Antibody Fv variants against a helix-turn-helix transcriptional regulator

Target, a helix-turn-helix transcriptional regulator from Actinomycetota: MSTAEPITCCAPLDQPVLSAEEAVATAELFKALGDPARVRIVNRLATAGAPVCICDLNGPLGLAQPTVSHHMKKLVDAGLVEREQRGKWAFFSLKRDAVETLAVVADLKGACC

Starting Fv: VH: QVQLQESGPGLVKPSETLSLTCTVSGFSVRVNDVHWVRQAPGKGLEWLGVIYHDGSADYNTPFTSRLTISVDTSKNQFSLKLSSVTAADTAVYYCARLLNRYGAHWGQGTLVTVSS VL: EIVLTQSPDFQSVTPKEKVTITCRASQSVSNDLHWYQQKPDQSPKLLIKHASTLESGIPSRFSGSGSGTDFTLTINSLEAEDAATYYCQQDRSLPYTFGQGTKLEIK

Folding the sequences together gives this model.
Amino acid sequence: MSTAEPITCCAPLDQPVLSAEEAVATAELFKALGDPARVRIVNRLATAGAPVCICDLNGPLGLAQPTVSHHMKKLVDAGLVEREQRGKWAFFSLKRDAVETLAVVADLKGACC
Amino acid sequence: QVQLQESGPGLVKPSETLSLTCTVSGFSVRVNDVHWVRQAPGKGLEWLGVIYHDGSADYNTPFTSRLTISVDTSKNQFSLKLSSVTAADTAVYYCARLLNRYGAHWGQGTLVTVSS
Amino acid sequence: EIVLTQSPDFQSVTPKEKVTITCRASQSVSNDLHWYQQKPDQSPKLLIKHASTLESGIPSRFSGSGSGTDFTLTINSLEAEDAATYYCQQDRSLPYTFGQGTKLEIK
Repeated sequence: MSTAEPITCCAPLDQPVLSAEEAVATAELFKALGDPARVRIVNRLATAGAPVCICDLNGPLGLAQPTVSHHMKKLVDAGLVEREQRGKWAFFSLKRDAVETLAVVADLKGACC
Repeated sequence: QVQLQESGPGLVKPSETLSLTCTVSGFSVRVNDVHWVRQAPGKGLEWLGVIYHDGSADYNTPFTSRLTISVDTSKNQFSLKLSSVTAADTAVYYCARLLNRYGAHWGQGTLVTVSS
Repeated sequence: EIVLTQSPDFQSVTPKEKVTITCRASQSVSNDLHWYQQKPDQSPKLLIKHASTLESGIPSRFSGSGSGTDFTLTINSLEAEDAATYYCQQDRSLPYTFGQGTKLEIK
């Protein structure tokens, strides 16, 4: 989305707010969050303050490691989470730009009308 | 109270498709994954695969070409289809909610015999 | 695939004696190792989760220990109702695997 003009409240319907491409990318992020386990994982990643190893998530989530890995892969593939290999261990964190994209669409309390 | 119950034909002819249903109660459709495990007569337990509550599945390697596991959340039912069966597929088949935050729960099992 | 090897395959035991069953994993499963009991014509029943945690409703005579590759199930005072086949199971990685089983009989 270009930043040439500010988005105004109650914009006319023919004025673009998101491009078609941005809407597709954003929809994939929301699809990834359409699962209770993945919401719980994202909540933990958002509050951790540092990248998190799957080995630290199993206990708090009450899920076996392959189940956490399954959901993490879905989050990574959607572009919401990034994976970083540190030796034999993989660490995960939220992608800031993806979080910002979700926030722009989800800010329903800011409705002008 | 959590319950799982397998159902389906007890006899299947070779080369045909084995089809089973697992009916669950006592947990919501948004609760966890269901596993399928089988046990040939007098033998040990063999994990077949899992269906995650999001509809995705993982299968044990020998079964990836023949096995389909699916879920119908509107009916609280899980299904297993194993194609091209042989006598080696004769076993008791279990559906189970393997260990999670609510413990582990197994169906009673159903014997499927592959015979002409 | 992680192979679980139990020992012994079979044991005949006098009531009230201590029974020890071992499970060895071909690679580390950390504490993602669980023990099941299966009586004839019944489904498996969870006894011990995460190597050493007793499942609710299971008698305290059952205990588990170990981590990594070597695990032990102990029945401290065997009762007649404990005659069954015992399986270890790992959920550390796919595919989930079970040990071959240990059958306990009462003398």

The site comprises helical residues Pro36, Arg38, Gln65, Pro66, Thr67, His70, His71 and Lys74 and loop residues Asp35, Gly62, Leu63 and Ala64. Initially, CDR-H2 faces Asp35, Arg38 and the stretch from Thr67 to Lys74, CDR-H3 meets Gly62, and CDR-L3 covers Ala64 to Pro66. Binder residues carry H: (heavy) or L: (light), target residues have no prefix, and numbering is sequential along each chain. Each mutant is made from the best design so far, called the template. All structures and binding effects are computed rather than measured.

1. L:Asp91Asn + L:Leu94Trp replaces CDR-L3 residues that rest against Ala64 and Pro66, respectively. The mutant is predicted to associate far less readily than the template, which is retained. No reliable binding mode emerges, so its contacts are unknown. An indole may be too bulky beside Pro66, although the lost charge could also matter.

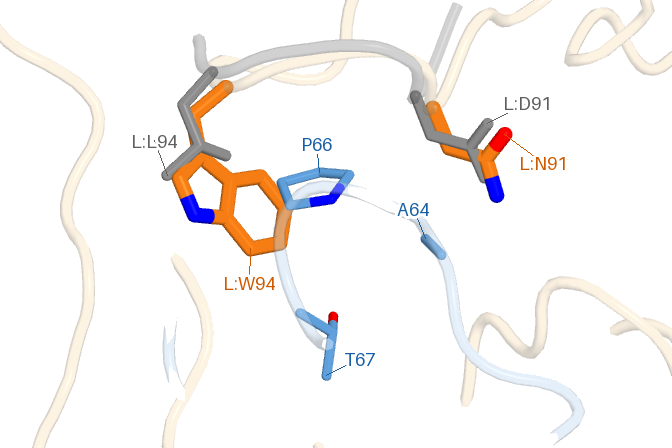
L:Asp91Asn + L:Leu94Trp beside Ala64, Pro66 and Thr67, with old side chains gray, new ones orange and target residues blue. Here and below, any dashes link polar atoms that lie close in one sampled model; the text follows the consensus of the predictions, so the two can differ.

2. Consider H:Arg101Gly + L:Ser93Asn. H:Arg101 lies near the like-charged Arg40 and shares a main-chain hydrogen bond with Gly62, while L:Ser93 grazes Pro66. Relative to the template, predicted affinity is lowered, and the pair is dropped. The complex is too uncertain to interpret, but glycine may loosen CDR-H3 enough to outweigh any relief of charge repulsion.

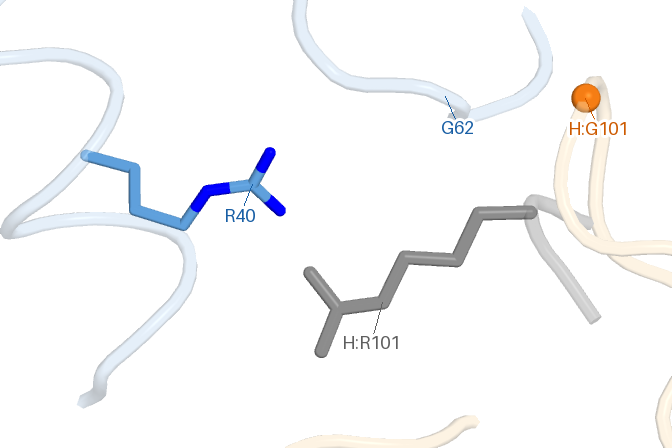
H:Arg101Gly with Arg40 and Gly62.

3. H:Asp33Ser + L:Tyr96His alters two marginal contacts: H:Asp33 of CDR-H1 just reaches Thr67, and L:Tyr96 of CDR-L3 skims Ala64, Pro66 and Thr67. The mutant shows greatly reduced predicted binding and is set aside. It cannot be placed reliably on the target. Such light contacts do not explain the loss; either residue might instead support the neighbouring loops.

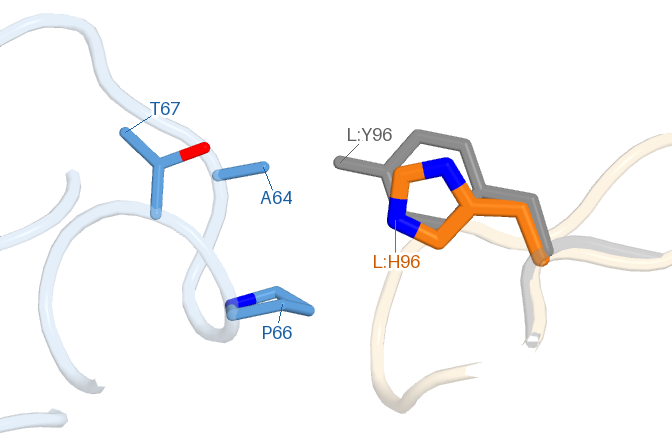
L:Tyr96His overlaid on the template's pose, with Ala64, Pro66 and Thr67.

4. H:Ser56Leu + L:Arg92Tyr replaces a serine hydrogen-bonded to Lys74 and an arginine that lies against Gln65 and hydrogen-bonds to it. Association is expected to be far less favorable than for the template, which stays. No dependable complex results. Leucine's side chain cannot accept a hydrogen bond from lysine, a plausible cost that cannot be separated from the tyrosine's effect.

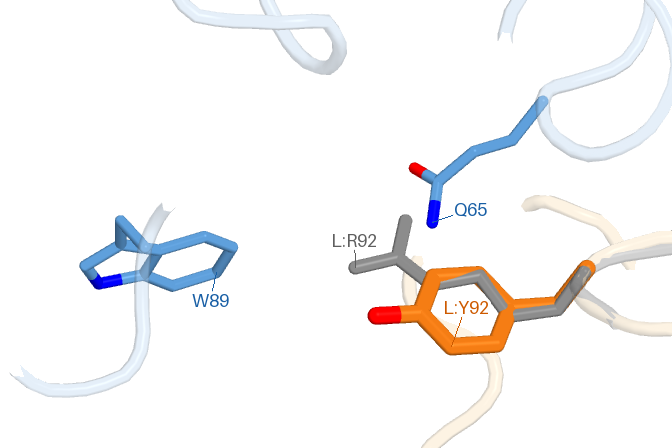
L:Arg92Tyr overlaid on the template's pose, with Gln65 and Trp89.

5. Consider L:Ser93Leu + L:Tyr96Arg. Both original residues brush Pro66, and the tyrosine also borders Ala64 and Thr67. Computed affinity falls far below the template's, and neither replacement is kept. The binding geometry is unresolved. Arginine may be poorly accommodated beside three target residues that offer no countercharge.

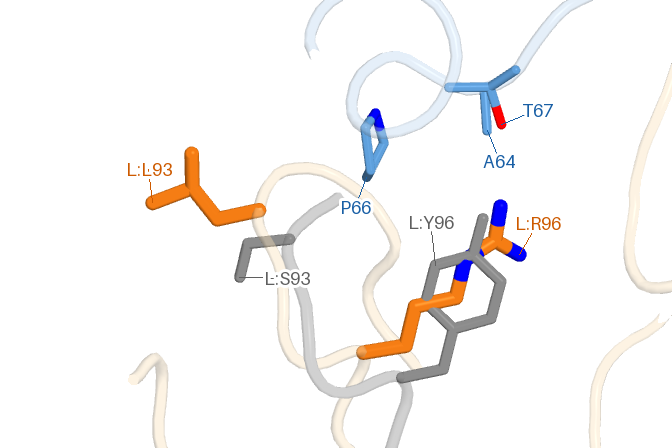
L:Ser93Leu + L:Tyr96Arg with Ala64, Pro66 and Thr67.

6. The next mutant is H:His53Phe + H:Asp54Asn + L:Tyr96Phe. H:His53 hydrogen-bonds to Asp35. H:Asp54, though close to that same acid, forms a salt bridge with Arg38 and a hydrogen bond with His70, while L:Tyr96 skims Ala64 to Thr67. Predicted binding is sharply reduced, and the template stands. No trustworthy contacts are obtained. Phenylalanine cannot reproduce the bond to Asp35, nor asparagine the salt bridge, so weakened polar pairing by CDR-H2 is a likely cause.

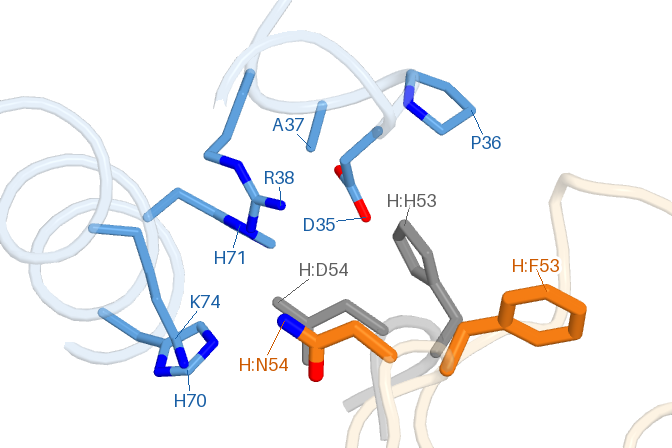
H:His53Phe + H:Asp54Asn overlaid on the template's pose, near Asp35, Arg38, His70 and His71.

7. H:Tyr52Lys + H:Asn100Gln changes a CDR-H2 ring seated on Thr67 and His70 and a CDR-H3 residue at the edge of Gly62. The mutant is predicted to associate less readily than the template and is not kept. Its orientation is uncertain. A flexible, charged lysine probably substitutes poorly for the ring's flat packing surface.

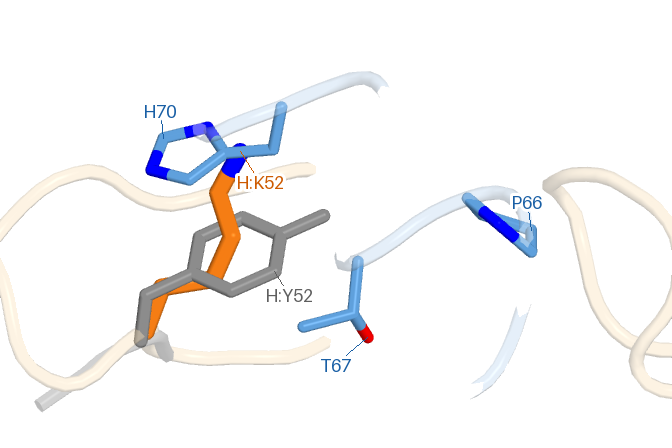
H:Tyr52Lys overlaid on the template's pose, with Pro66, Thr67 and His70.

8. Consider H:Asp33Tyr + H:Tyr52Trp + L:Ser93Phe. H:Tyr52 sits against Thr67 and His70, whereas H:Asp33 and L:Ser93 only graze Thr67 and Pro66, respectively. Modelled affinity is greatly lowered, so the template is unchanged. No well-defined complex is found. All three side chains grow around one short stretch of helix, which suggests crowding without identifying its source.

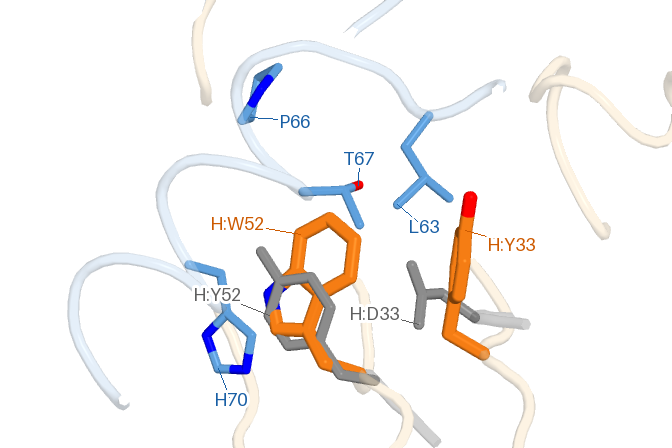
H:Asp33Tyr + H:Tyr52Trp overlaid on the template's pose, with Leu63, Pro66, Thr67 and His70.

9. H:His53Arg + L:Arg92Ile replaces the hydrogen-bond partners of Asp35 and Gln65. The mutant shows much weaker predicted binding and is discarded. Its contacts cannot be assigned. Although arginine complements Asp35 in charge, it may be too long for this position, and the branched isoleucine may fit poorly along Gln65.

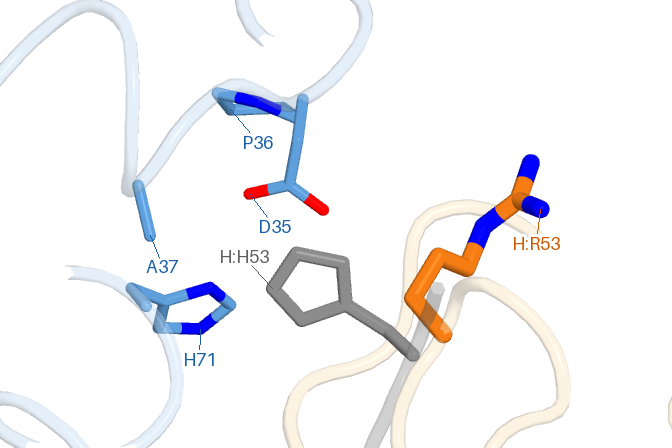
H:His53Arg overlaid on the template's pose, with Asp35, Pro36, Ala37 and His71.

10. H:Tyr52Phe + H:Ser56Asp alters the ring against Thr67 and His70 and the serine bonded to Lys74. The mutant is predicted to associate more readily than the template and takes its place. H:Phe52 preserves the packing without a hydroxyl, and H:Asp56 forms a salt bridge with Lys74 while resting on His70. Nearby, H:Asp33 gains a hydrogen bond to Thr67, H:His53 settles against His71 and H:Asp54 against His70, although L:Asp91 loses its packing with Ala64. Charge pairing and a closer CDR-H2 fit probably account for the gain, but neither replacement is tested alone.

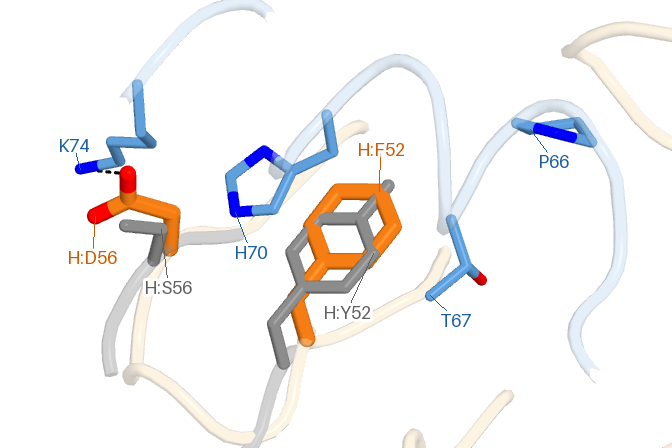
H:Tyr52Phe + H:Ser56Asp with Pro66, Thr67, His70 and Lys74.

11. Consider H:His53Gln + H:Asn100His + L:Arg92Phe. In the new template, H:His53 hydrogen-bonds to Asp35 and lies against both it and His71, H:Asn100 brushes Gly62, and L:Arg92 rests on Gln65. Predicted affinity is raised, and this mutant becomes the template. H:Gln53 keeps the Asp35 bond and His71 packing, whereas H:His100 has no persistent target contact. L:Phe92 lies against Gln65 and Trp89, with a backbone hydrogen bond to Gln65, and H:Leu99 now meets Leu63. Added nonpolar packing may explain the advantage, though the credit belongs to the set.

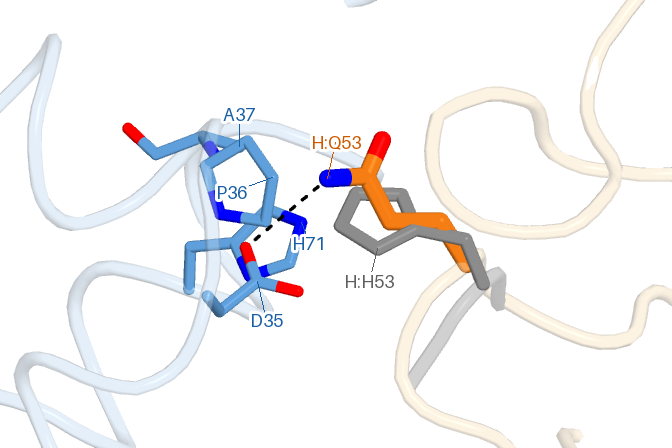
H:His53Gln with Asp35, Pro36, Ala37 and His71.

12. The next mutant is H:Arg101Pro + L:Asp32Phe + L:Ser93Met. H:Arg101 now hydrogen-bonds to the Gly59 backbone and leans on Gly62; L:Asp32 of CDR-L1 just reaches Gln65, and L:Ser93 grazes Pro66. Computed binding is reduced, and the template is retained. H:Pro101 keeps the Gly62 packing but not the Gly59 bond. L:Phe32 only skims Asn58 and Gln65, as L:Met93 does Pro66, so the larger hydrophobic groups apparently offer little compensation.

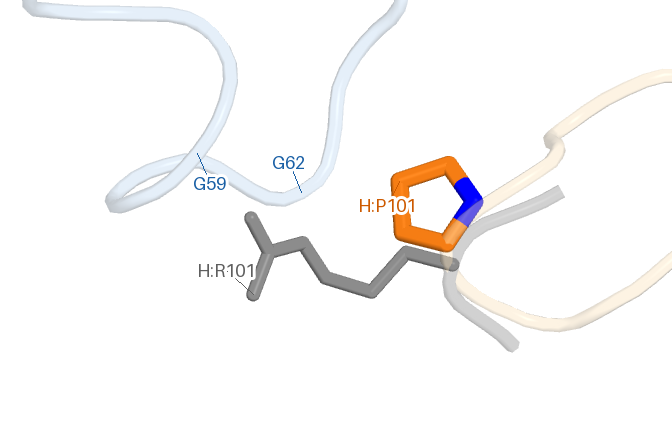
H:Arg101Pro with Gly59 and Gly62.

13. H:Arg30Leu + H:Gln53Val + H:Tyr102Asn spans all three heavy-chain CDRs. H:Arg30 brushes Pro36, H:Gln53 bonds to Asp35 and contacts His71, and H:Tyr102 covers Gly62. The mutant is expected to associate far less readily than the template and is dropped. Its placement is unreliable. Valine has no side-chain donor for Asp35, which may contribute alongside the other replacements.

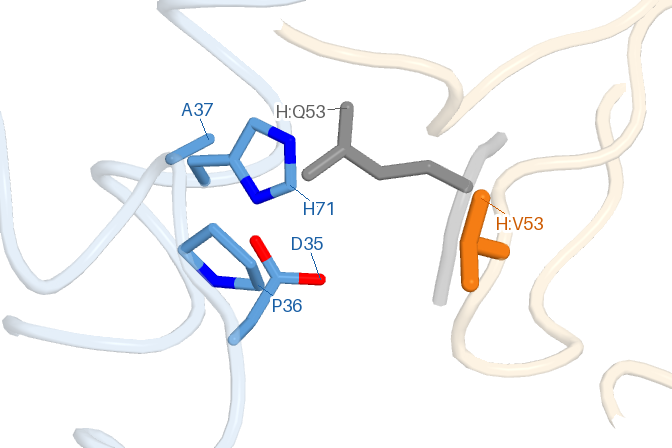
H:Gln53Val with Asp35, Pro36, Ala37 and His71.

14. Consider H:Asp54Glu + L:Asp32Lys. H:Asp54 pairs with Arg38, bonds to and rests on His70, and lies near Asp35; L:Asp32 borders Gln65. Relative to the template, predicted affinity is greatly lowered, and neither replacement is kept. No clear binding mode remains. Glutamate conserves the charge, but its extra methylene may misalign the carboxylate. The light-chain charge reversal is another possible cause.

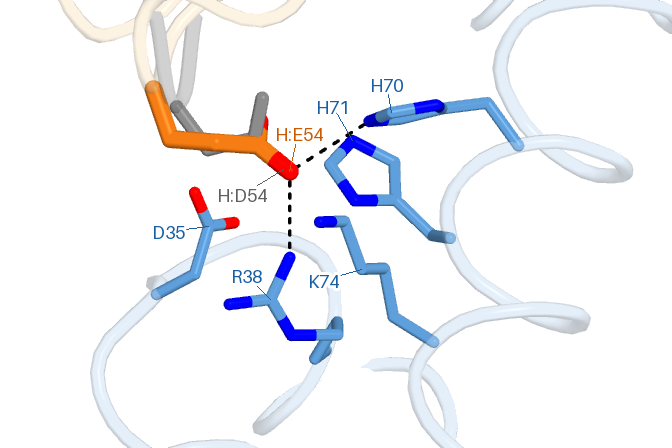
H:Asp54Glu with Asp35, Arg38, His70, His71 and Lys74.

15. H:Val31Ile + H:Asp54Ser + L:Phe92Leu changes a valine grazing Pro36, the aspartate engaging Arg38 and His70, and the ring against Gln65 and Trp89. The mutant shows greatly reduced modelled binding, leaving the template in place. Its interface is undetermined. Serine cannot form the salt bridge and leucine lacks a flat aromatic face, so either could weaken the fit.

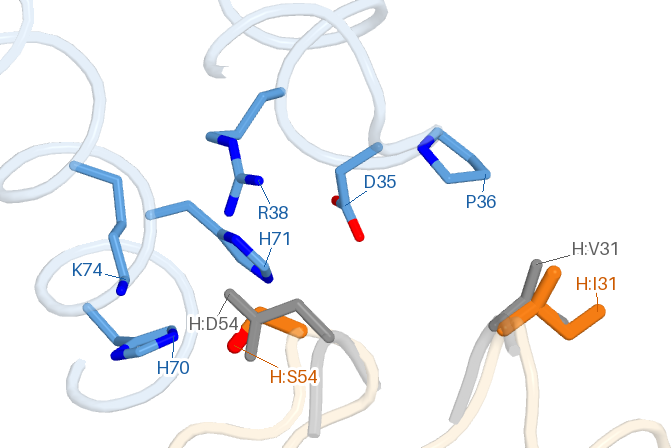
H:Val31Ile + H:Asp54Ser overlaid on the template's pose, near Asp35, Pro36, Arg38 and His70.

16. H:Asp33His + H:Gln53Glu + H:Asp56Glu replaces the polar partners of Thr67, Asp35 and Lys74, respectively; H:Gln53 also rests on His71 and H:Asp56 on His70. Association is predicted to be far less favorable than for the template, which stays. No dependable geometry emerges. H:Glu53 would set a negative charge beside Asp35, making repulsion plausible, and the other two larger side chains may disturb hydrogen-bond and salt-bridge spacing.

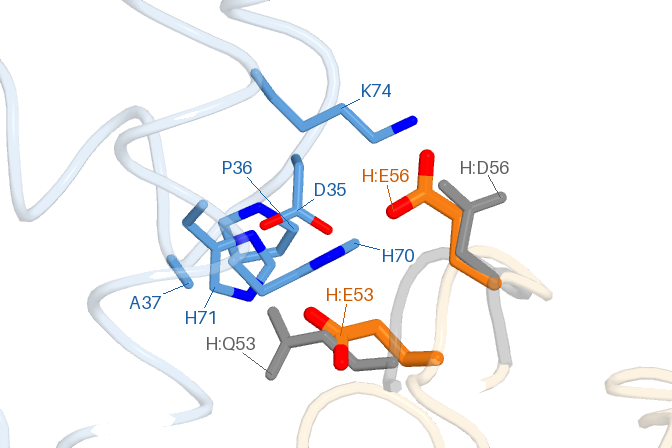
H:Gln53Glu + H:Asp56Glu overlaid on the template's pose, near Asp35, His70, His71 and Lys74.

17. Consider H:Gln53Thr + H:Tyr102Leu. The glutamine bonds to Asp35 and lies against His71, and the tyrosine covers Gly62. Predicted affinity is raised relative to the template, and both replacements are kept. H:Thr53 retains the Asp35 bond without the His71 packing, and H:Leu102 makes no lasting target contact. The contacts therefore do not explain the gain. Threonine resembles the valine of mutant 13 in shape but carries a hydroxyl, which hints that a donor matters here, although the accompanying replacements differ.

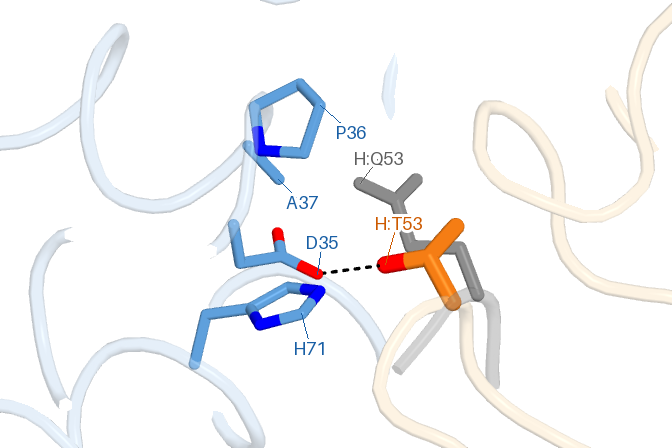
H:Gln53Thr with Asp35, Pro36, Ala37 and His71.

The best design overall is mutant 17, which differs from the start by H:Tyr52Phe + H:His53Thr + H:Ser56Asp + H:Asn100His + H:Tyr102Leu + L:Arg92Phe. Its predicted binding is far better than that of the starting Fv, and its interface is modelled with confidence.

Final Fv: VH: QVQLQESGPGLVKPSETLSLTCTVSGFSVRVNDVHWVRQAPGKGLEWLGVIFTDGDADYNTPFTSRLTISVDTSKNQFSLKLSSVTAADTAVYYCARLLHRLGAHWGQGTLVTVSS VL: EIVLTQSPDFQSVTPKEKVTITCRASQSVSNDLHWYQQKPDQSPKLLIKHASTLESGIPSRFSGSGSGTDFTLTINSLEAEDAATYYCQQDFSLPYTFGQGTKLEIK

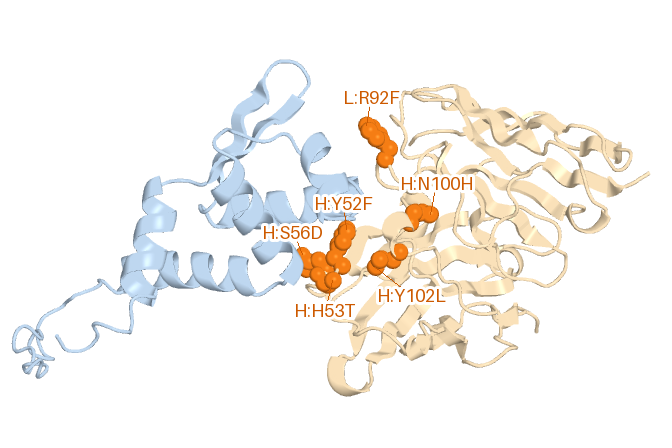
The whole final complex, with the target pale blue, the binder pale orange and side chains that differ from the start as orange spheres.

Against this target, the predictions favor an interface centred on CDR-H2: a phenyl ring at H:52 against Thr67 and His70, a compact neutral hydrogen-bond donor at H:53 for Asp35, and aspartates at H:54 and H:56 that rest on His70 while pairing with Arg38 and Lys74. H:Asp33 adds a hydrogen bond to Thr67. Along the adjoining segment, they favor close packing of H:Arg101 on Gly62, H:Leu99 on Leu63, L:Asp91 on Ala64, L:Phe92 on Gln65 and L:Leu94 on Pro66.

Because every mutant combines replacements, individual preferences remain inferences. With that limit, the predictions disfavor bulkier side chains around Pro66 and Thr67, lysine at H:52, and nonpolar residues, glutamate or arginine at H:53. They also argue against glycine or proline at H:101, branched aliphatic residues at L:92, and replacing H:Asp33, H:Asp54 or L:Tyr96.